A nanobody against a DUF503 domain-containing protein

A glutamate near the end of a helix marked the site on this target, a DUF503 domain-containing protein from Desulfonatronospira. Its charged side chain lay beside hydrophobic residues of the helix and a neighbouring strand.

Target sequence: MMVGTLYINIRLHGITSLKAKRKISSSLKQKLKNKFNLAVAEIGSENSLDHLEIAMVTLANDKLRVEEILNKALQMVEAMSTDDLQEVKIEVF

Starting nanobody sequence: QVQLQESGGGLVQPGGSLRLSCAASGSIASLDYVGWYRQPPGKQREWVATIHKKGLIVYADSVKGRFAISRDNAKNTVYLQMNDLKPEDTAVYYCNAELNGEDSWGQGTQVTVSS

A model of the two together, with the target as the first chain:
């Protein structure tokens, strides 16, 4: 059994309220949970209008499977979030 | 389904460099991502690096700072520049890509780092 995490920091543009940010965050989290076997949470910068920090966790039978799931989830985030991913980290335990 | 062909493997001394190429049968710009995996002797295949459709690049911790992935859309080719090679980098290197939810794999190219 292997466990993997994906951390992302997204630079937001043109967000003028925390309500608008929460709508973006909730939409992204729901889409990730609907498509992938993972748990997802916003983990920092809750009061920032400029950044959205999200972490995900998954598990699978082996390291390759975990890495595949997390890379596919990252592809989905890149497709939805334009070109503003500032920090990305994948870890497998 | 995309066909992938790796090349550029070989024997190299520790500290040396190699550049691997992965040629795709279709438009590489349309792929969701292209990545490199490797299988060391007697071990399971492991992820090395990925370049995503819009240009996001991610590396495994073990190669970060030594390897560089890039792509040339006009040549339908993804490259892996491997610098400061170490004996533990010895493996069969596989190119991998996804299009429309379907993964494709090359047949692999051998990299051997030995003095």
């Amino acid at each position: 059994m292997m466990v993997g995490t994906l951390y992302i920091n997204i630079r937001l543009h043109g967000i003028t309220s925390l309500k608008a940010k929460r709508k973006i965050s909730s939409s992204l989290k729901q889409k990730l949970k609907n498509k992938f076997n993972l748990a997802v949470a916003e983990i920092g910068s809750e009061n920032s209008l400029d950044h959205l920090e999200i972490a995900m966790v998954t598990l699978a039978n082996d390291k390759l499977r975990v890495e595949e799931i997390l890379n596919k989830a990252l592809q989905m985030v890149e497709a939805m979030s334009t070109d503003d991913l500032q920090e990305v980290k994948i870890e497998v335990f | 389904q995309v066909q992938l062909q790796e090349s550029g493997g070989g024997l190299v001394q520790p500290g040396g460099s190699l550049r691997l190429s992965c040629a795709a049968s279709g438009s590489i710009a349309s792929l969701d991502y292209v990545g490199w995996y490797r299988q060391p002797p007697g071990k399971q295949r492991e992820w090395v690096a990925t370049i995503h459709k819009k240009g996001l690049i991610v590396y495994a911790d073990s190669v970060k700072g030594r390897f560089a992935i890039s792509r040339d859309n006009a040549k339908n080719t993804v490259y892996l520049q491997m610098n400061d090679l170490k004996p533990e980098d010895t493996a069969v290197y596989y190119c991998n890509a996804e299009l429309n939810g379907e993964d494709s794999w090359g047949q692999g190219t051998q990299v051997t780092v030995s003095s």

Numbering runs sequentially along each chain, not by an antibody scheme. All structures and outcomes were computed, with a prediction rather than an experiment deciding each comparison. Each design was made from the running best, initially the starting nanobody.

The first design made V58E in the binder's CDR2, where valine had packed against the target's L74 and I90. The change was expected to lower affinity sharply. No reliable pose emerged, but burying a carboxylate against hydrophobic side chains was probably costly.

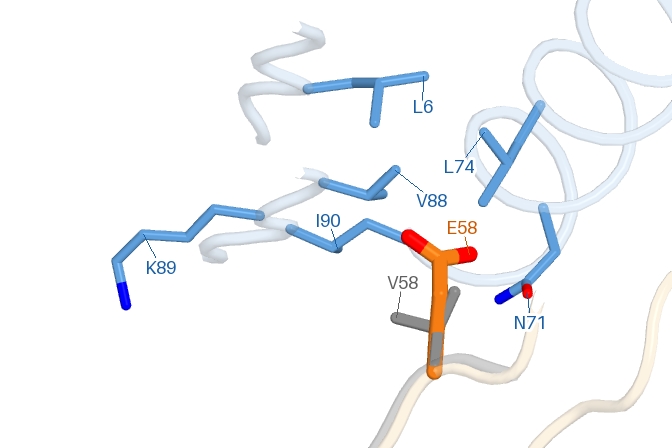
V58E laid onto the earlier pose near target L74, V88 and I90, with the old side chain gray, the new orange and target residues blue. Only one of the repeated predictions is pictured each time, with dashes for its possible hydrogen bonds; the description keeps to bonds found in a majority of the models.

E98Q altered a CDR3 glutamate that had formed a salt bridge with the target's K72. The result was predicted to be a looser binder than the running best. Its placement was uncertain, though a neutral amide would presumably hold lysine less well.

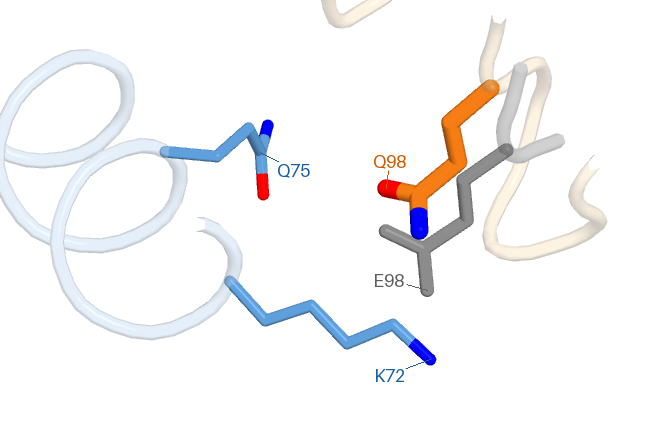
E98Q with target K72 and Q75.

T50G removed a CDR2 side chain that had hydrogen-bonded to the target's N71. With this change, the binder was expected to grip more loosely. The complex could not be modelled with confidence; losing the hydroxyl and loosening the backbone may both have mattered.

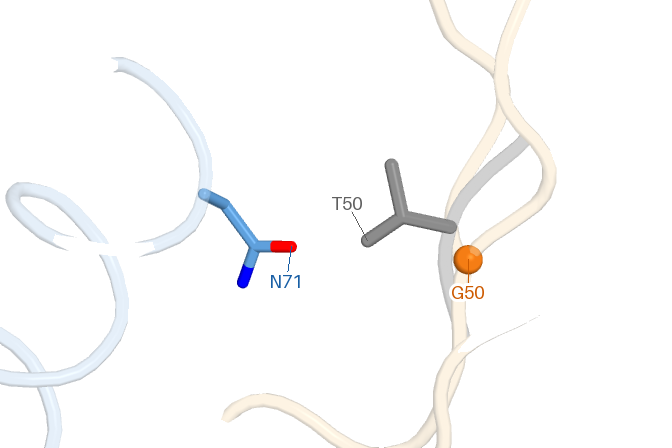
T50G with target N71.

D32T replaced a CDR1 aspartate that had rested against the target's Q75. Binding was expected to decrease. There was no dependable pose, so the contacts offered no explanation.

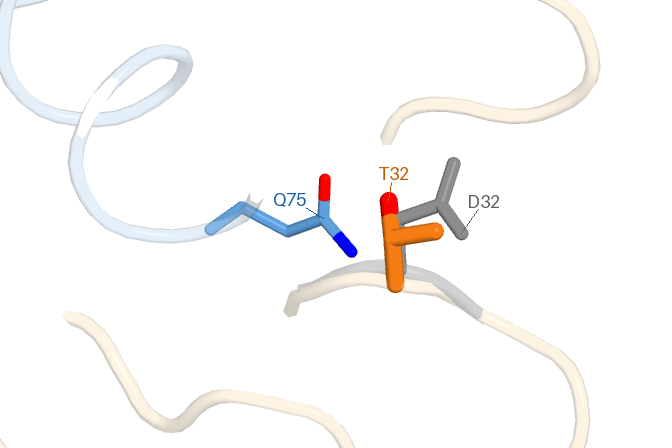
D32T laid onto the earlier pose, with target Q75.

D32G removed that same side chain from beside the target's Q75. Predicted engagement remained about steady, and the starting design was retained. Glycine only grazed Q75. The binder's T50 and H52 gained contacts with the target's N71, while other contacts lapsed, including the salt bridge from the binder's E98. Aspartate thus seemed dispensable, and threonine may have suffered from its branched shape.

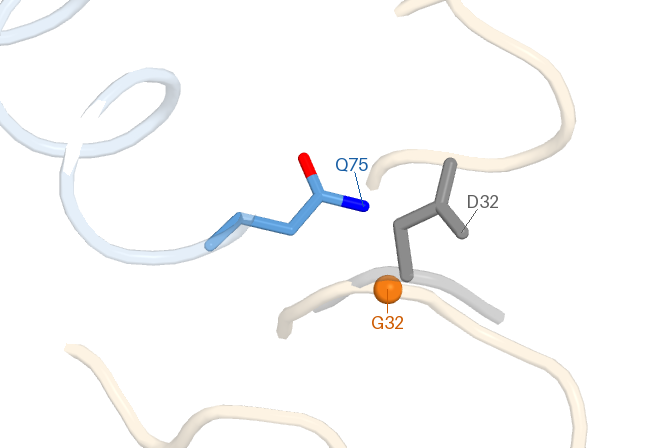
D32G with target Q75.

Y33L exchanged a CDR1 tyrosine that had hydrogen-bonded to the target's K72 and packed on K72 and Q75. The change was expected to lower affinity. No convincing pose was found, but leucine could not have supplied the hydrogen bond, which may have mattered in this background.

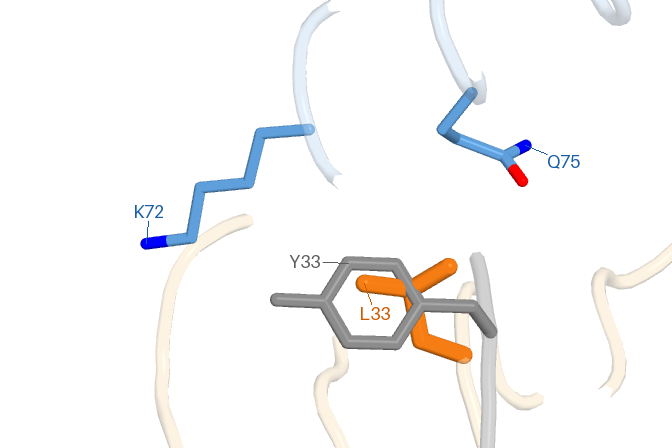
Y33L with target K72 and Q75.

D103G took away a CDR3 aspartate that had paired with the target's K72 while lying close to its E68. This was predicted to be a tighter binder, and it became the running best. Glycine made no lasting target contact. Relief of repulsion from E68 plausibly outweighed the lost salt bridge.

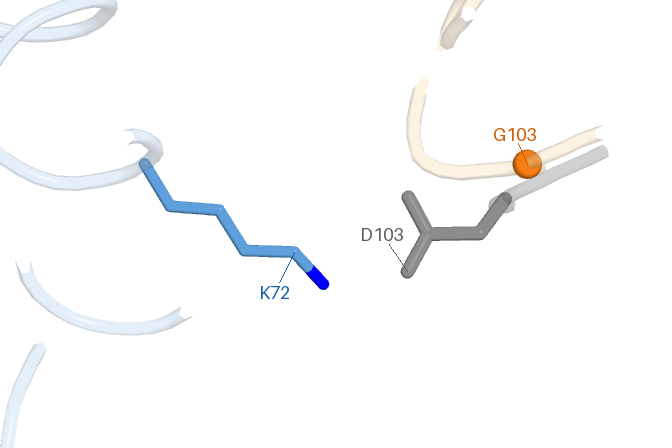
D103G with target K72.

G55I added a side chain to a CDR2 glycine whose backbone had hydrogen-bonded to the target's E78. The binder was then expected to grip far more loosely. Its pose was unresolved. Glycine permits turns that branched residues resist, so isoleucine may have distorted the loop.

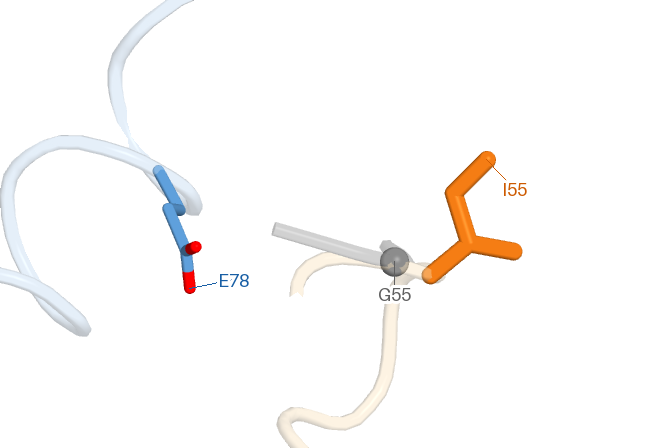
G55I with target E78.

D32E, Y33T and G55T came together. The binder's D32 and Y33 had packed on the target's Q75, and G55 had bonded to its E78. Binding was expected to decrease greatly. No trustworthy pose emerged and no change could be singled out, although a branched residue had again displaced the glycine.

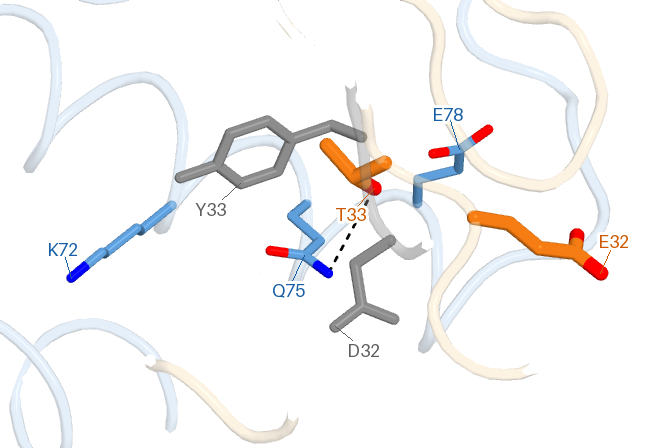
Y33T and D32E with target K72, Q75 and E78.

L56N replaced a CDR2 leucine that had packed on the target's L74, E78 and V88 and bonded to E78 through its backbone. Predicted engagement intensified greatly, and the change was carried forward. Asparagine hydrogen-bonded to E78 and packed on the target's L85, while the binder's V58 reached the target's V88. Hydrogen bonds from the binder's W47, T50 and K54 were lost. A small neutral donor apparently suited the carboxylate well enough to compensate.

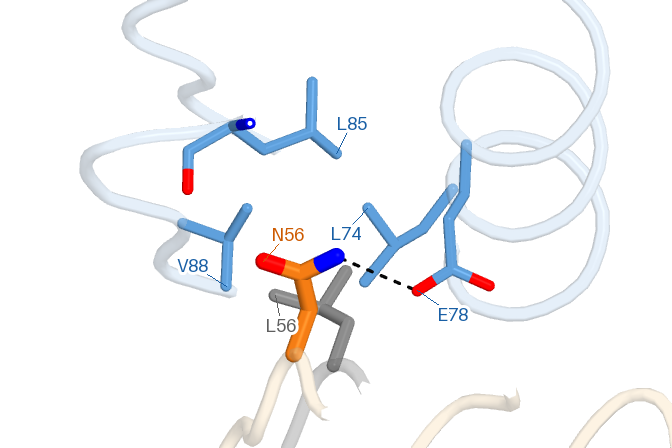
L56N with target L74, E78, L85 and V88.

H52F changed a CDR2 histidine that by then hydrogen-bonded to the target's N71 and packed on N71, L74 and Q75. It was expected to raise affinity and was kept. Phenylalanine preserved the packing, the binder's T50 regained its hydrogen bond to N71, and its W47 also met N71. A nonpolar ring probably made a better neighbour for L74.

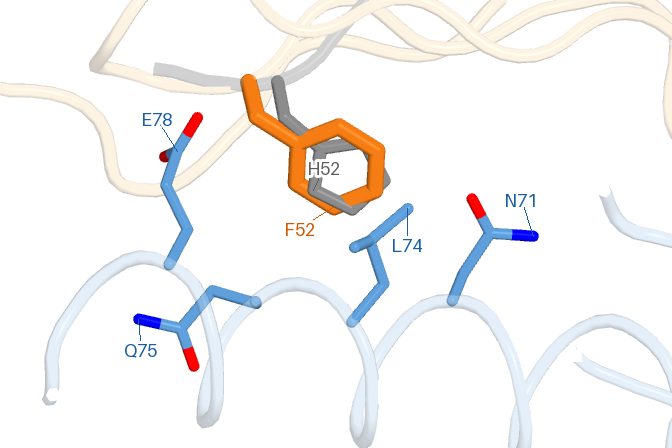
H52F with target N71, L74, Q75 and E78.

Y33H, T50Y and N56H were combined. The old residues had, respectively, packed on the target's Q75, bonded to its N71, and engaged its E78 and L85. The result was predicted to be a much looser binder. H33 bonded to Q75, Y50 merely packed on N71, and H56 bonded to E78 and the L85 backbone. Larger rings may have strained the fit, but the contacts did not explain so large a loss.

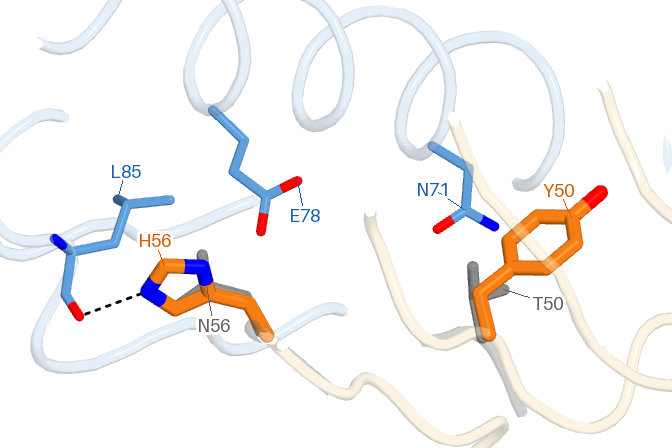
N56H and T50Y with target N71, E78 and L85.

V58N altered the binder's valine, now seated against the target's L74, V88 and I90. The binder was expected to grip far more loosely. It adopted a different pose, in which asparagine only brushed the target's N47. An amide seemed as ill suited to the hydrophobic patch as a carboxylate.

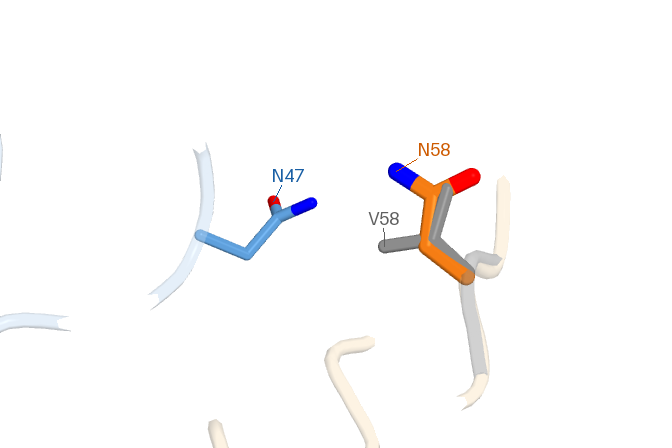
V58N with target N47, the old binder laid onto the new pose.

V58T kept the shape of the valine on the target's L74, V88 and I90 but swapped a methyl for a hydroxyl. Binding was expected to decrease. Threonine retained only I90 of that patch and bonded to the target's N71, while the binder's T50 lost its own bond there. The new polar contact apparently did not repay the lost packing.

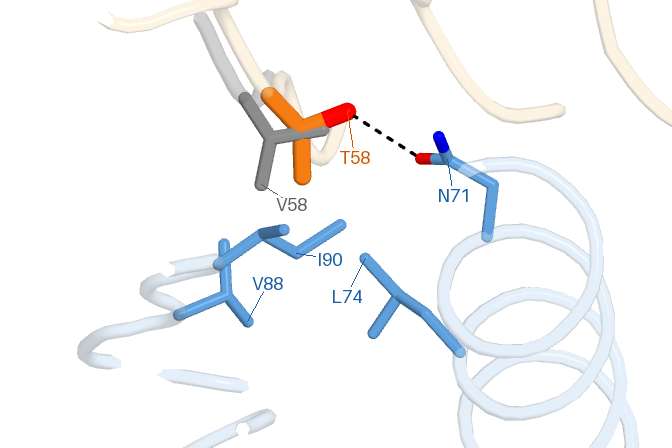
V58T with target N71, L74, V88 and I90.

Y33L, F52L and K54R were made together. The binder's Y33 had packed on the target's Q75, F52 on its N71, L74 and Q75, and K54 had engaged its E78 and the S81 backbone. Predicted engagement intensified, and all three were carried forward. L33 kept Q75, L52 traded N71 for E78, and R54 also reached the backbone of the target's D83. Arginine's extra donors may have helped, but no change was isolated. Y33L was perhaps tolerable now because the tyrosine no longer bonded to K72.

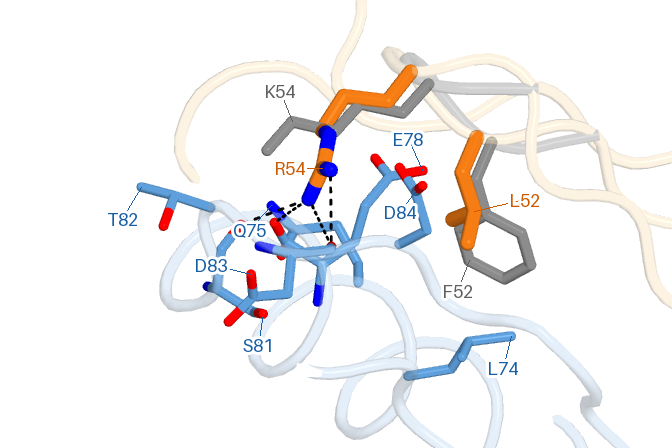
K54R and F52L with target L74, Q75, E78, S81 and D83.

N56D put an acid in place of the binder's asparagine, which had bonded to the target's E78 and packed on its L85. The change was expected to lower affinity. Aspartate still touched L85 but set a negative charge beside E78. With shape nearly unchanged, exchanging a hydrogen bond for repulsion was the likely cause.

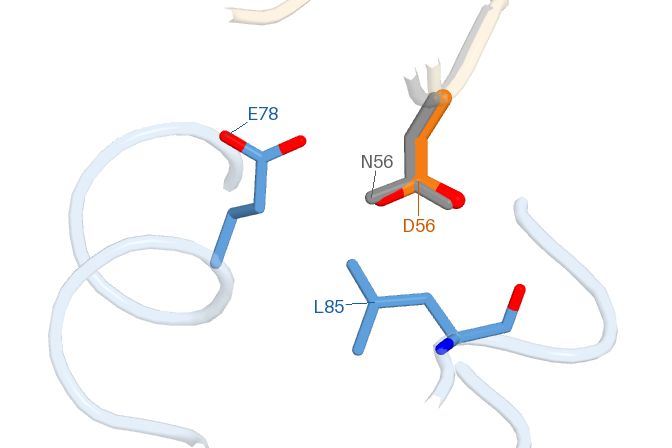
N56D with target E78 and L85.

E98D shortened the binder's acid that had paired with the target's K72. This was predicted to be a looser binder. A backbone hydrogen bond replaced the salt bridge, the binder's L99 met the target's N71, and its D32 left the target's Q75. Charge without sufficient reach seemed inadequate.

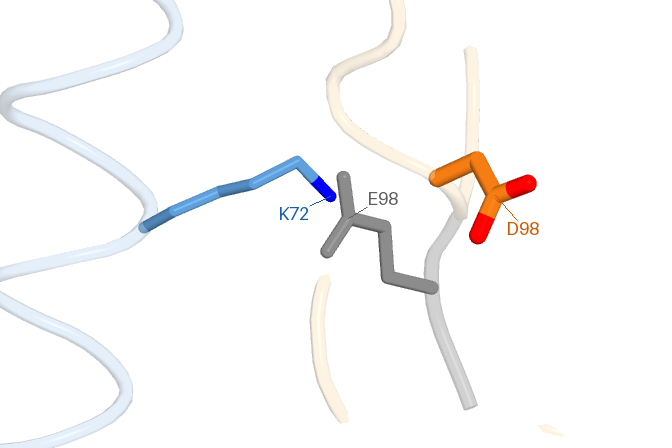
E98D with target K72.

L52V, N56R and E98R were combined. The binder's L52 had packed on the target's L74, Q75 and E78, N56 had engaged its E78 and L85, and E98 had paired with its K72. The binder was expected to grip far more loosely. V52 kept the packing and R56 formed a salt bridge with E78, but R98 faced K72 with like charge, and the binder's K53 and R54 lost backbone bonds to E78. Repulsion and a displaced loop may both have contributed.

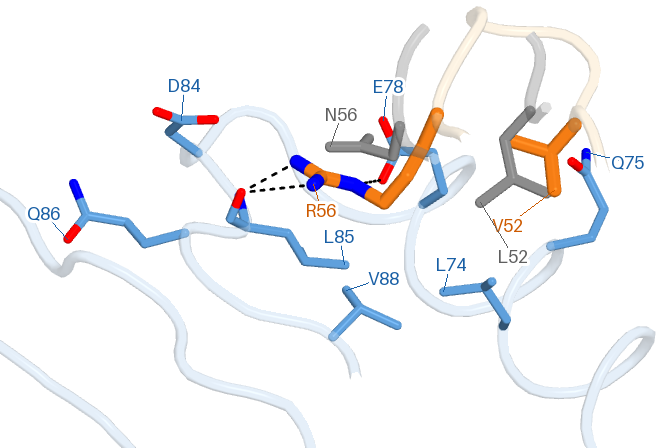
N56R and L52V with target L74, Q75, E78 and L85.

V58T was made in this newer background, where the binder's valine still lay on the target's L74, V88 and I90. Binding was expected to decrease greatly. Threonine again kept I90 and bonded to the target's N71, and the binder's W47 lost its backbone bond to the target's E67. Thinner hydrophobic packing was again the probable cost.

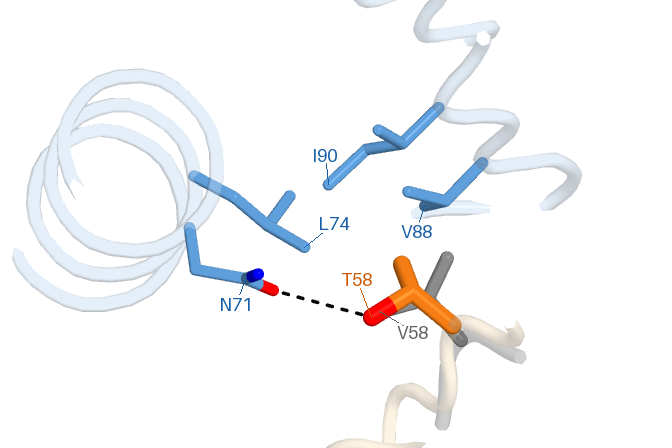
V58T with target N71, L74, V88 and I90.

The overall best design carried Y33L, H52L, K54R, L56N and D103G. It had a confidently modelled interface and was predicted to bind far more strongly than the starting nanobody.

Final sequence: QVQLQESGGGLVQPGGSLRLSCAASGSIASLDLVGWYRQPPGKQREWVATILKRGNIVYADSVKGRFAISRDNAKNTVYLQMNDLKPEDTAVYYCNAELNGEGSWGQGTQVTVSS

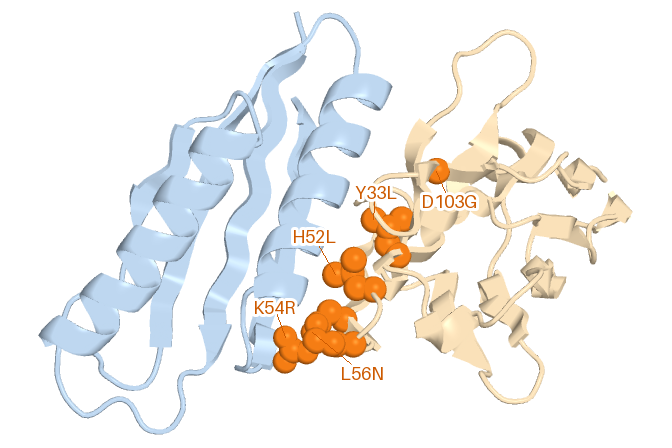
The final complex, with the target pale blue, the binder pale orange and side chains differing from the start as orange spheres.

The predictions favored a binder that surrounded the target's E78 with hydrogen-bond donors and covered the adjacent hydrophobic patch. At binder position 56 they preferred a small neutral amide to leucine or an acid, and at 55 glycine to a branched residue. Arginine at 54, reaching the target's loop backbone, and leucine at 33 were favored only within a combination. Position 58 needed nonpolar valine against the target's L74, V88 and I90, with even one hydroxyl disfavored, and 52 also suited a hydrophobic side chain. Threonine at 50 served the target's N71, and full-length glutamate at 98 its K72, whereas an acid at 103, near its E68, was better avoided. The binder's framework Y37 and W47 packed on the target's L64 and its E67, N71 and I90, respectively, but were never varied.